# Nanobody mutations at a thioredoxin interface

The target was thioredoxin from Actinomycetota, possibly a single domain of it: MGLRSIDSPRRRPAPTTAHLTDSAGVTHVLTLEPRTLIVAVKSNCDGCRPFVEDLSIEFSDWRLIVVTRDPKPPEAGHRTVWFAPELMDDLEVVSAPFFVALDGSPLNVVTEGVVFAPEQVAREISEF

The starting nanobody, numbered sequentially along its chain, was: EVQLVESGGGLVQAGGSLRLSCVASGITLGDGAYAWYRQPPGNERDWVATIIGRRTDYADSVKGRFTVSRDNAKNTLYLQMNSLEPEDTATYYCWDHDHDIWGQGTLVTVSS

Co-folded model of the target and the binder:
């Protein structure tokens, strides 16, 4: 049994679009699709580091989108981290590292939680 | 004002046991998200164990040997470490996810 949020996750409607702003300040509007994994990170966060720095991490057929409320310059060899405070508000994400898994038609939050390592996320979503 | 202070580290022979403590002040430990990390000499800080509410989880390398717990009456997190191996040598830190606060760490040295 994988890690769950402090509050037990409940299926709930997900937003259908997201505004993702890159490091150059350009905002992209993305339609959110089934099997999307949102991972929230923040600055000066050692627990977040593996989600940004370890490009070998794979989450099966889930699309990974890493988001933050505090944009920072891109670093070579790291994942893109999108500035997406509105998406985080819509998903009720107030801490980091935190993950939200989106799936279904219509799109729903199917699981979520505070996490400390990518392996915890991988174990949790492997049950879907 | 909010502080986490680890203690209980030291030198122990392989196969031995230690219990680490992480005492919180300025906050009351409760249903929040807390973790233990360790930093082996010359390496990056690695996740060890998590306690969130009543749920616990462990890195594969320590599963079955380490147990995390919380004593709310003492405002303290614990890490019970059994069957210690030289590879467990590290500075151990506790972390409060919700307040983003780290302790200063306690050194554990496991001799062969």
């Amino acid at each position: 049994m994988g890690l769950r949020s402090i509050d037990s996750p409940r299926r709930r409607p997900a937003p259908t679009t997201a505004h993702l702003t890159d490091s150059a300040g350009v905002t992209h509007v993305l339609t959110l699709e089934p099997r999307t994994l949102i991972v929230a990170v923040k600055s000066n966060c050692d627990g977040c580091r593996p989600f940004v720095e370890d490009l070998s991490i794979e989450f099966s057929d889930w699309r990974l989108i890493v988001v933050t409320r505090d944009p920072k310059p891109p670093e070579a060899g790291h994942r893109t981290v999108w500035f997406a405070p509105e998406l985080m508000d819509d998903l009720e994400v107030v801490s980091a590292p935190f993950f939200v898994a989106l799936d279904g038609s219509p799109l729903n939050v199917v699981t979520e939680g505070v996490v400390f390592a990518p392996e915890q996320v991988a174990r949790e979503i492997s049950e879907f | 004002e909010v502080q986490l202070v680890e203690s209980g580290g030291g030198l122990v022979q392989a196969g031995g046991s230690l219990r680490l403590s992480c005492v919180a002040s300025g906050i009351t430990l409760g249903d929040g998200a807390y973790a233990w990390y360790r930093q082996p000499p010359g390496n990056e800080r690695d996740w060890v164990a998590t306690i969130i509410g009543r749920r616990t989880d462990y890195a594969d390398s320590v599963k079955g040997r380490f147990t995390v717990s919380r004593d709310n009456a003492k405002n303290t997190l614990y890490l019970q470490m059994n069957s210690l191996e030289p590879e467990d040598t590290a500075t151990y830190y506790c972390w409060d996810h919700d307040h983003d606060i780290w302790g200063q760490g306690t050194l554990v040295t496991v001799s062969s």

All structures and effects reported here come from computational predictions, and none was measured.

## The CDR1 and CDR2 loops

The first candidate combined G32F in CDR1 with I52L in CDR2, and its predicted affinity was lower than that of the starting design. Binder I52 had packed against target L3, S5 and V114, whereas leucine retained only S5. Position 32 made no lasting contact either way. Reduced hydrophobic packing may explain the result, although the mutations were not tested separately.

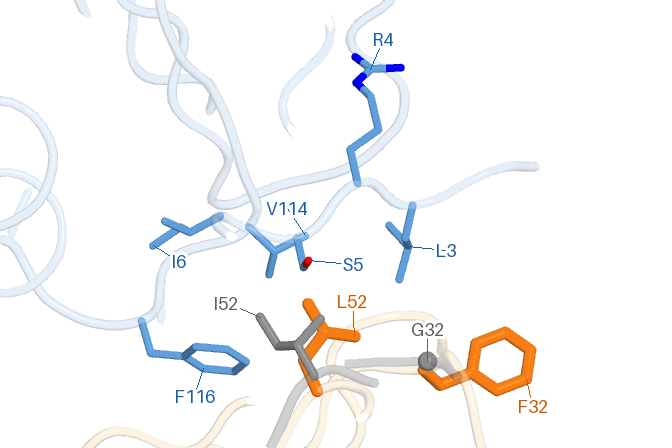
G32F and I52L near target L3, S5, V114 and F116, with old side chains in gray, new ones in orange and target residues in blue. Each close-up shows one of several predicted models, with close polar atoms joined by dashes; the discussion ignores those that don't recur across predictions.

Y58D in CDR2 was computed to be favorable and became the best design so far. The tyrosine had only grazed target E119 and R123, while D58 formed a backbone hydrogen bond to R123. A backbone bond does not require aspartate, so the benefit may have come from a better-seated loop.

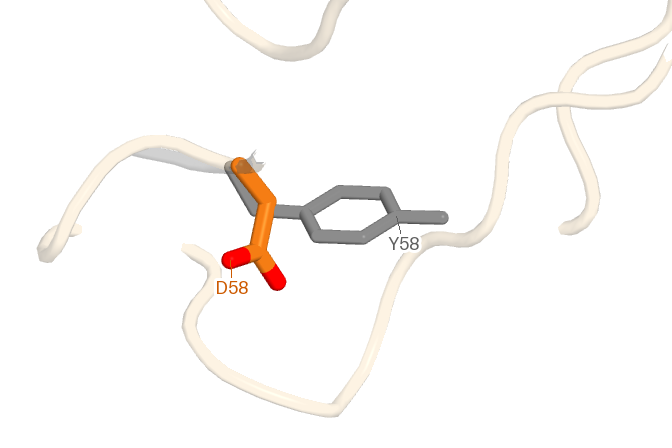
Y58D, with no target residue near enough to be shown.

With A35R in CDR1 and D100N in CDR3, the modelled interaction became much weaker. No reliable binding arrangement emerged. Binder A35 had rested against target F116, while D100 had only brushed target K42 and N44. A long, charged arginine plausibly crowded the aromatic ring, but its effect was not isolated.

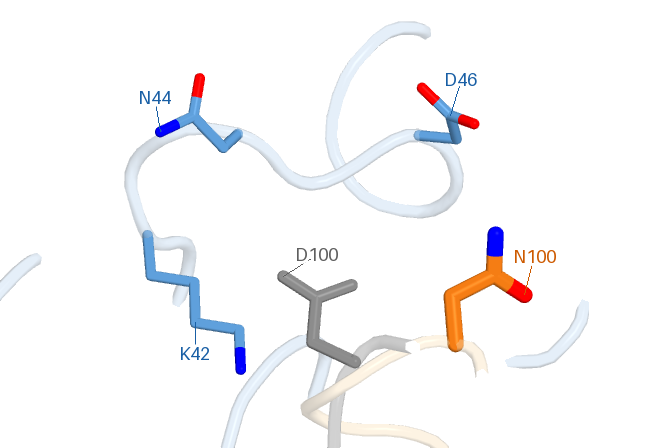
D100N beside target K42, N44 and D46.

The CDR2 pair T50W and I52V left predicted affinity essentially unchanged and was not retained. Tryptophan packed against target F116, as threonine had. Valine kept the F116 contact of I52 but exchanged target S5 and V114 for I6. Elsewhere, binder A33 gained packing with V114, while binder Y37 lost F116 and D57 lost its hydrogen bond to target Q120. These changes may have offset one another.

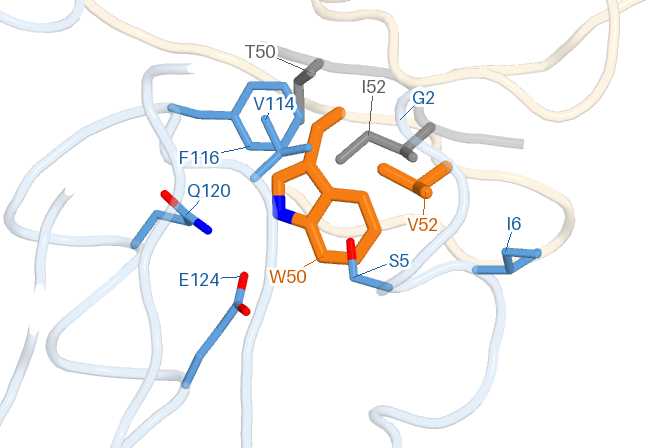
T50W and I52V among target S5, I6, V114, F116 and Q120.

## CDR3 position 97 and the CDR2 flank

H97S in CDR3 was computed to be strongly unfavorable. The histidine had packed against target S95, A96, V114 and F116 and hydrogen-bonded to the A96 backbone. With serine, the model could not place the binder with confidence, probably because so short a side chain could not span this surface.

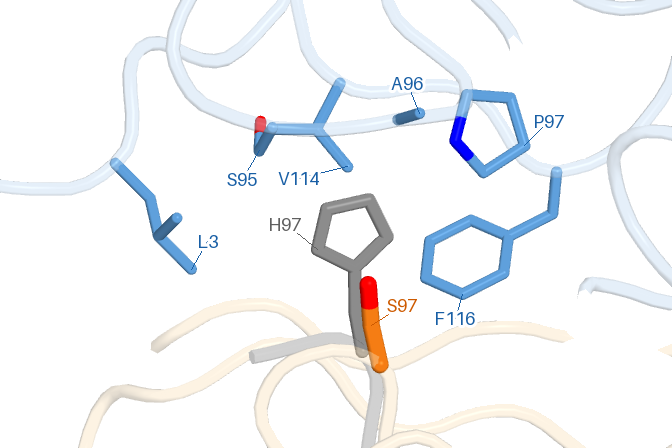
H97S facing target S95, A96, V114 and F116.

Predicted affinity was lower with I52E in CDR2. Isoleucine had packed against target S5, V114 and F116, whereas glutamate made only glancing contact with L3, R4 and V114. A charged carboxylate appeared poorly suited to this largely hydrophobic patch.

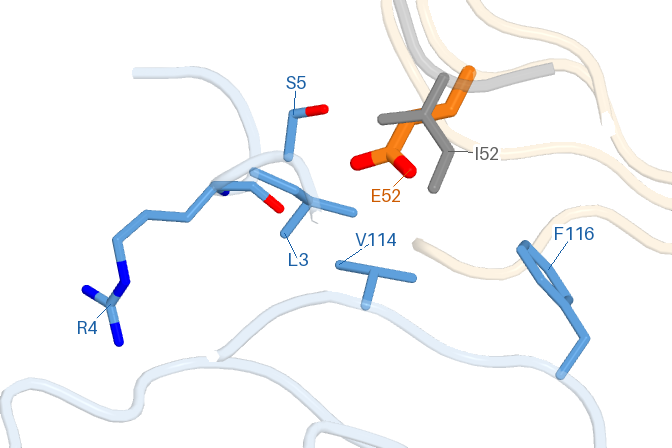
I52E near target L3, R4, S5, V114 and F116.

The next candidate, A59Y in CDR2, made the modelled interaction far weaker. Alanine had sat at the margin of target E119 and R123, and the tyrosine variant gave no dependable model of the complex. The ring may have been too bulky, though the faint original contacts did not establish a cause.

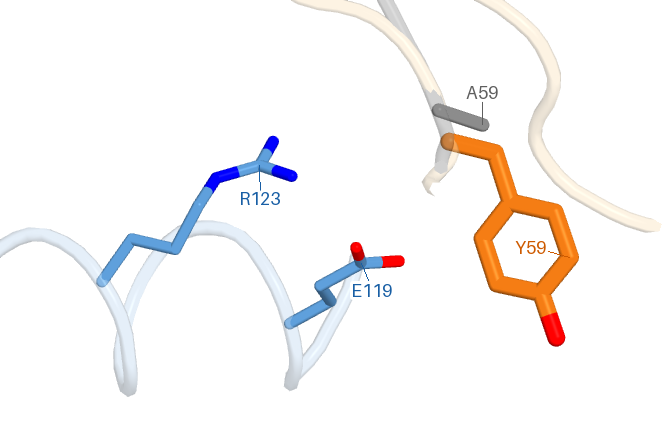
A59Y next to target E119 and R123.

Combining Y34N in CDR1 with H97D in CDR3 sharply lowered predicted affinity. The binder's position on the target became uncertain. Y34 had scarcely reached target F116, whereas H97 had supplied packing and a hydrogen bond. Given the serine result, losing histidine could have sufficed, but Y34N may also have contributed.

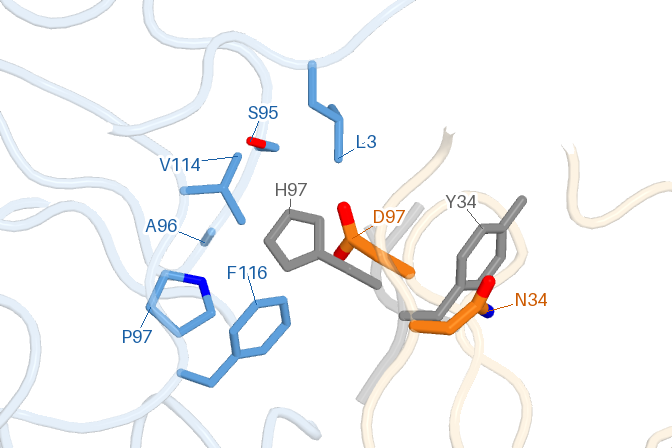
Y34N and H97D with target S95, A96, V114 and F116.

A59T was computed to be neutral and was set aside. Threonine added a hydrogen bond to target E119, which alanine had only skirted. The position therefore seemed to tolerate a small polar side chain, although the new bond brought no evident gain.

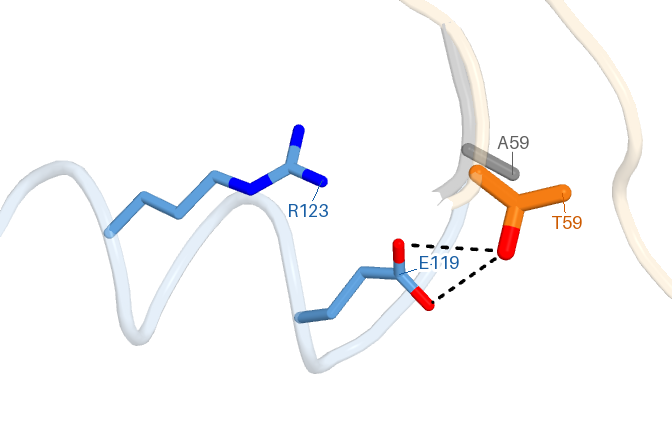
A59T alongside target E119 and R123.

The modelled interaction weakened with H97L. Leucine preserved packing against target V114 and F116 but lost the contacts with S95 and A96, including the backbone hydrogen bond. Its penalty was smaller than that of serine, suggesting that hydrophobic bulk replaced part of what the polar histidine ring provided.

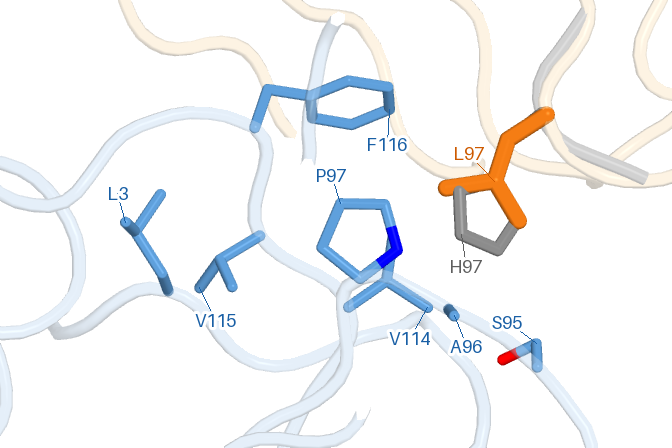
H97L opposite target S95, A96, V114 and F116.

## The F116 surface and the surrounding rim

R55G in CDR2, together with D100E in CDR3, was computed to be unfavorable. Binder R55 had packed against target D7, whereas glycine merely brushed L3. E100 formed a salt bridge with target K42, but binder H97 lost its packing with target S95 and A96. The salt bridge apparently did not compensate for these losses, and neither mutation could be blamed individually.

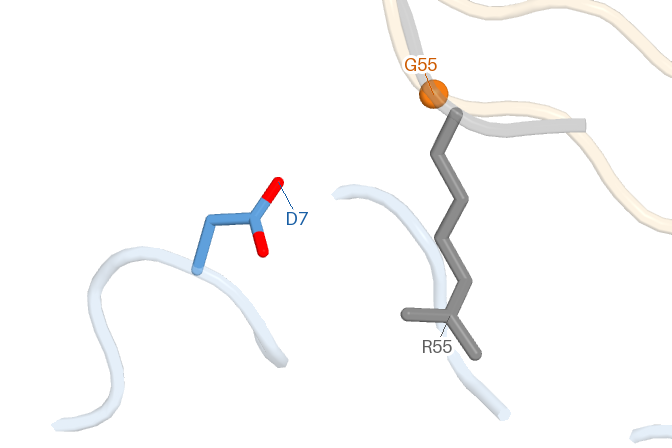
R55G and target D7.

For A33W in CDR1, predicted affinity was far lower. Alanine had packed against target F116, and tryptophan left the complex without a credible predicted arrangement. The likeliest explanation was a lack of room for its large ring.

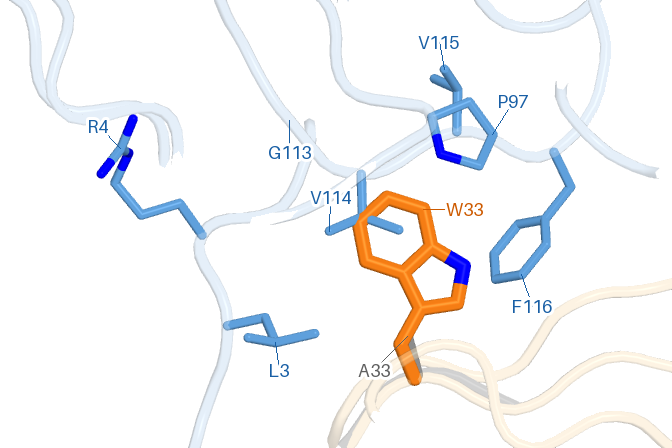
A33W laid onto the earlier design's pose, near target L3, P97, V114 and F116.

T50S in CDR2 made the modelled interaction much stronger, and this candidate, which also carried D58, became the best design so far. Serine retained the packing against target F116 and added a hydrogen bond to Q120, although binder H97 lost contact with target S95. Removing threonine's methyl group may have let the hydroxyl orient toward Q120. Because tryptophan had been tolerated here alongside I52V, the new bond was a likelier explanation than smaller size alone.

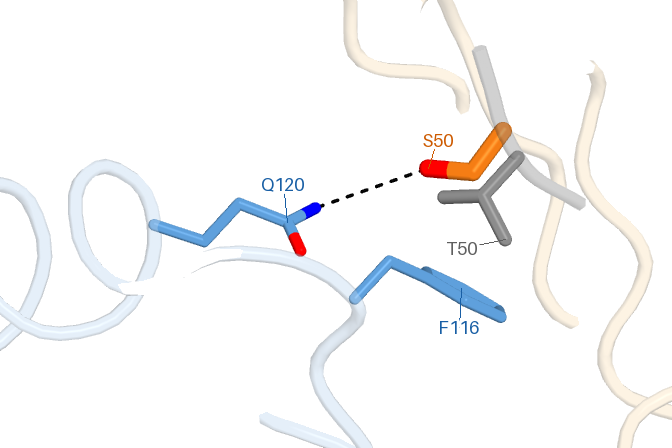
T50S with target F116 and Q120.

Predicted affinity was higher with D58N in CDR2 and D100W in CDR3, and both mutations were carried forward. N58 kept the backbone hydrogen bond to target R123, suggesting that it did not depend on a negative charge. W100 replaced a salt bridge to target K42 with packing against K42 and C45 and a hydrogen bond to the N44 backbone. Meanwhile, binder W95 lost contact with target P97, and H97 lost its bond to target A96. Tryptophan's broad ring offered a plausible source of the gain, but only the pair was tested.

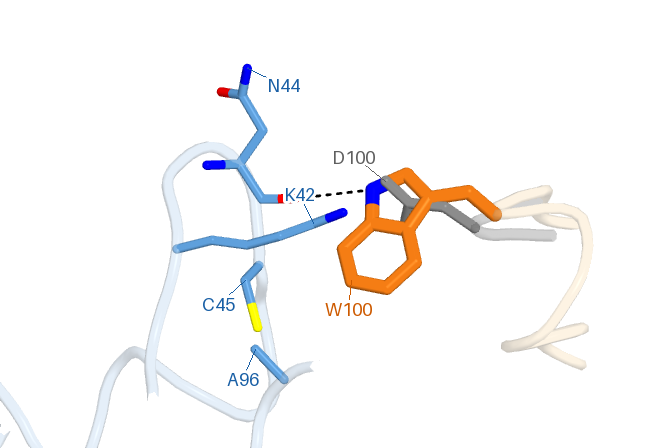
D100W among target K42, N44, C45 and A96.

Y34H in CDR1 had no clear effect on the modelled interaction and was not kept. Both rings made only marginal contact with target F116, consistent with a minor direct role.

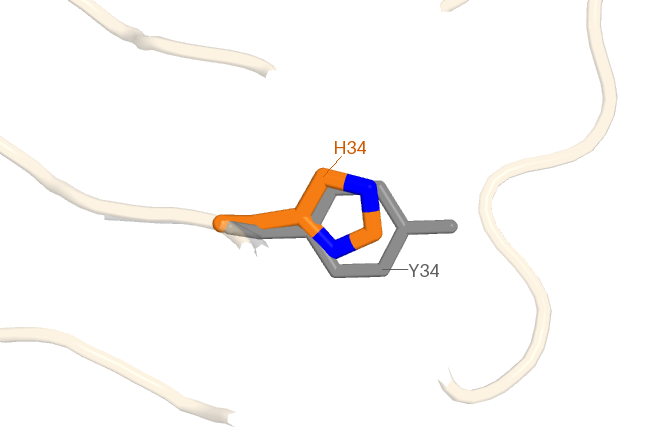
Y34H, with no target residue within drawing range.

Predicted affinity stayed about the same with D98A in CDR3, so the best design so far was retained. Aspartate had grazed target L3 and alanine made no persistent contact, so there was apparently little to lose.

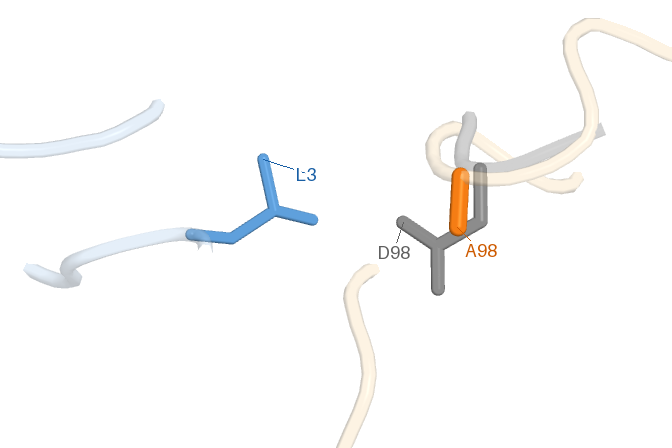
D98A near target L3.

## The complete interface

The best design overall carried T50S, Y58N (by way of D58) and D100W. Its interface was modelled with confidence, and its predicted affinity was far higher than at the start.

Its sequence was: EVQLVESGGGLVQAGGSLRLSCVASGITLGDGAYAWYRQPPGNERDWVASIIGRRTDNADSVKGRFTVSRDNAKNTLYLQMNSLEPEDTATYYCWDHDHWIWGQGTLVTVSS

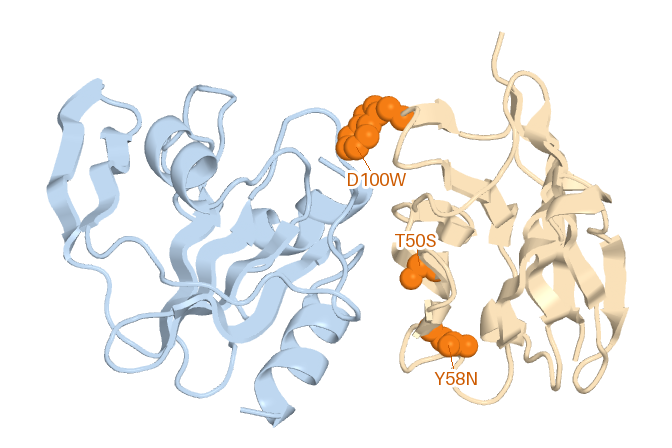
The final complex, with the target in pale blue, the binder in pale orange and side chains that differ from the start as orange spheres.

The predictions favored a binder that enclosed target F116, here using A35, Y37, W47, S50, I52, W95 and H97. They preferred a small hydroxyl side chain at binder position 50 to reach target Q120, a branched hydrophobic residue such as isoleucine at 52, and histidine at 97 against target V114 and F116.

Around this core, the favored combination had asparagine at binder position 58, with a backbone bond to target R123, and tryptophan at 100, against target K42, N44 and C45. Binder D57 and D60 formed salt bridges with target R123, binder E44 and D46 with target R49, and binder R55 with target D7, although none of these was tested alone.

The predictions argued against large rings at binder positions 33 and 59, glutamate at 52, replacement of H97 and, less certainly, arginine at 35. Extra polar contacts at the rim did not reliably help, so the models favored adding them only while keeping the packing around target F116 intact.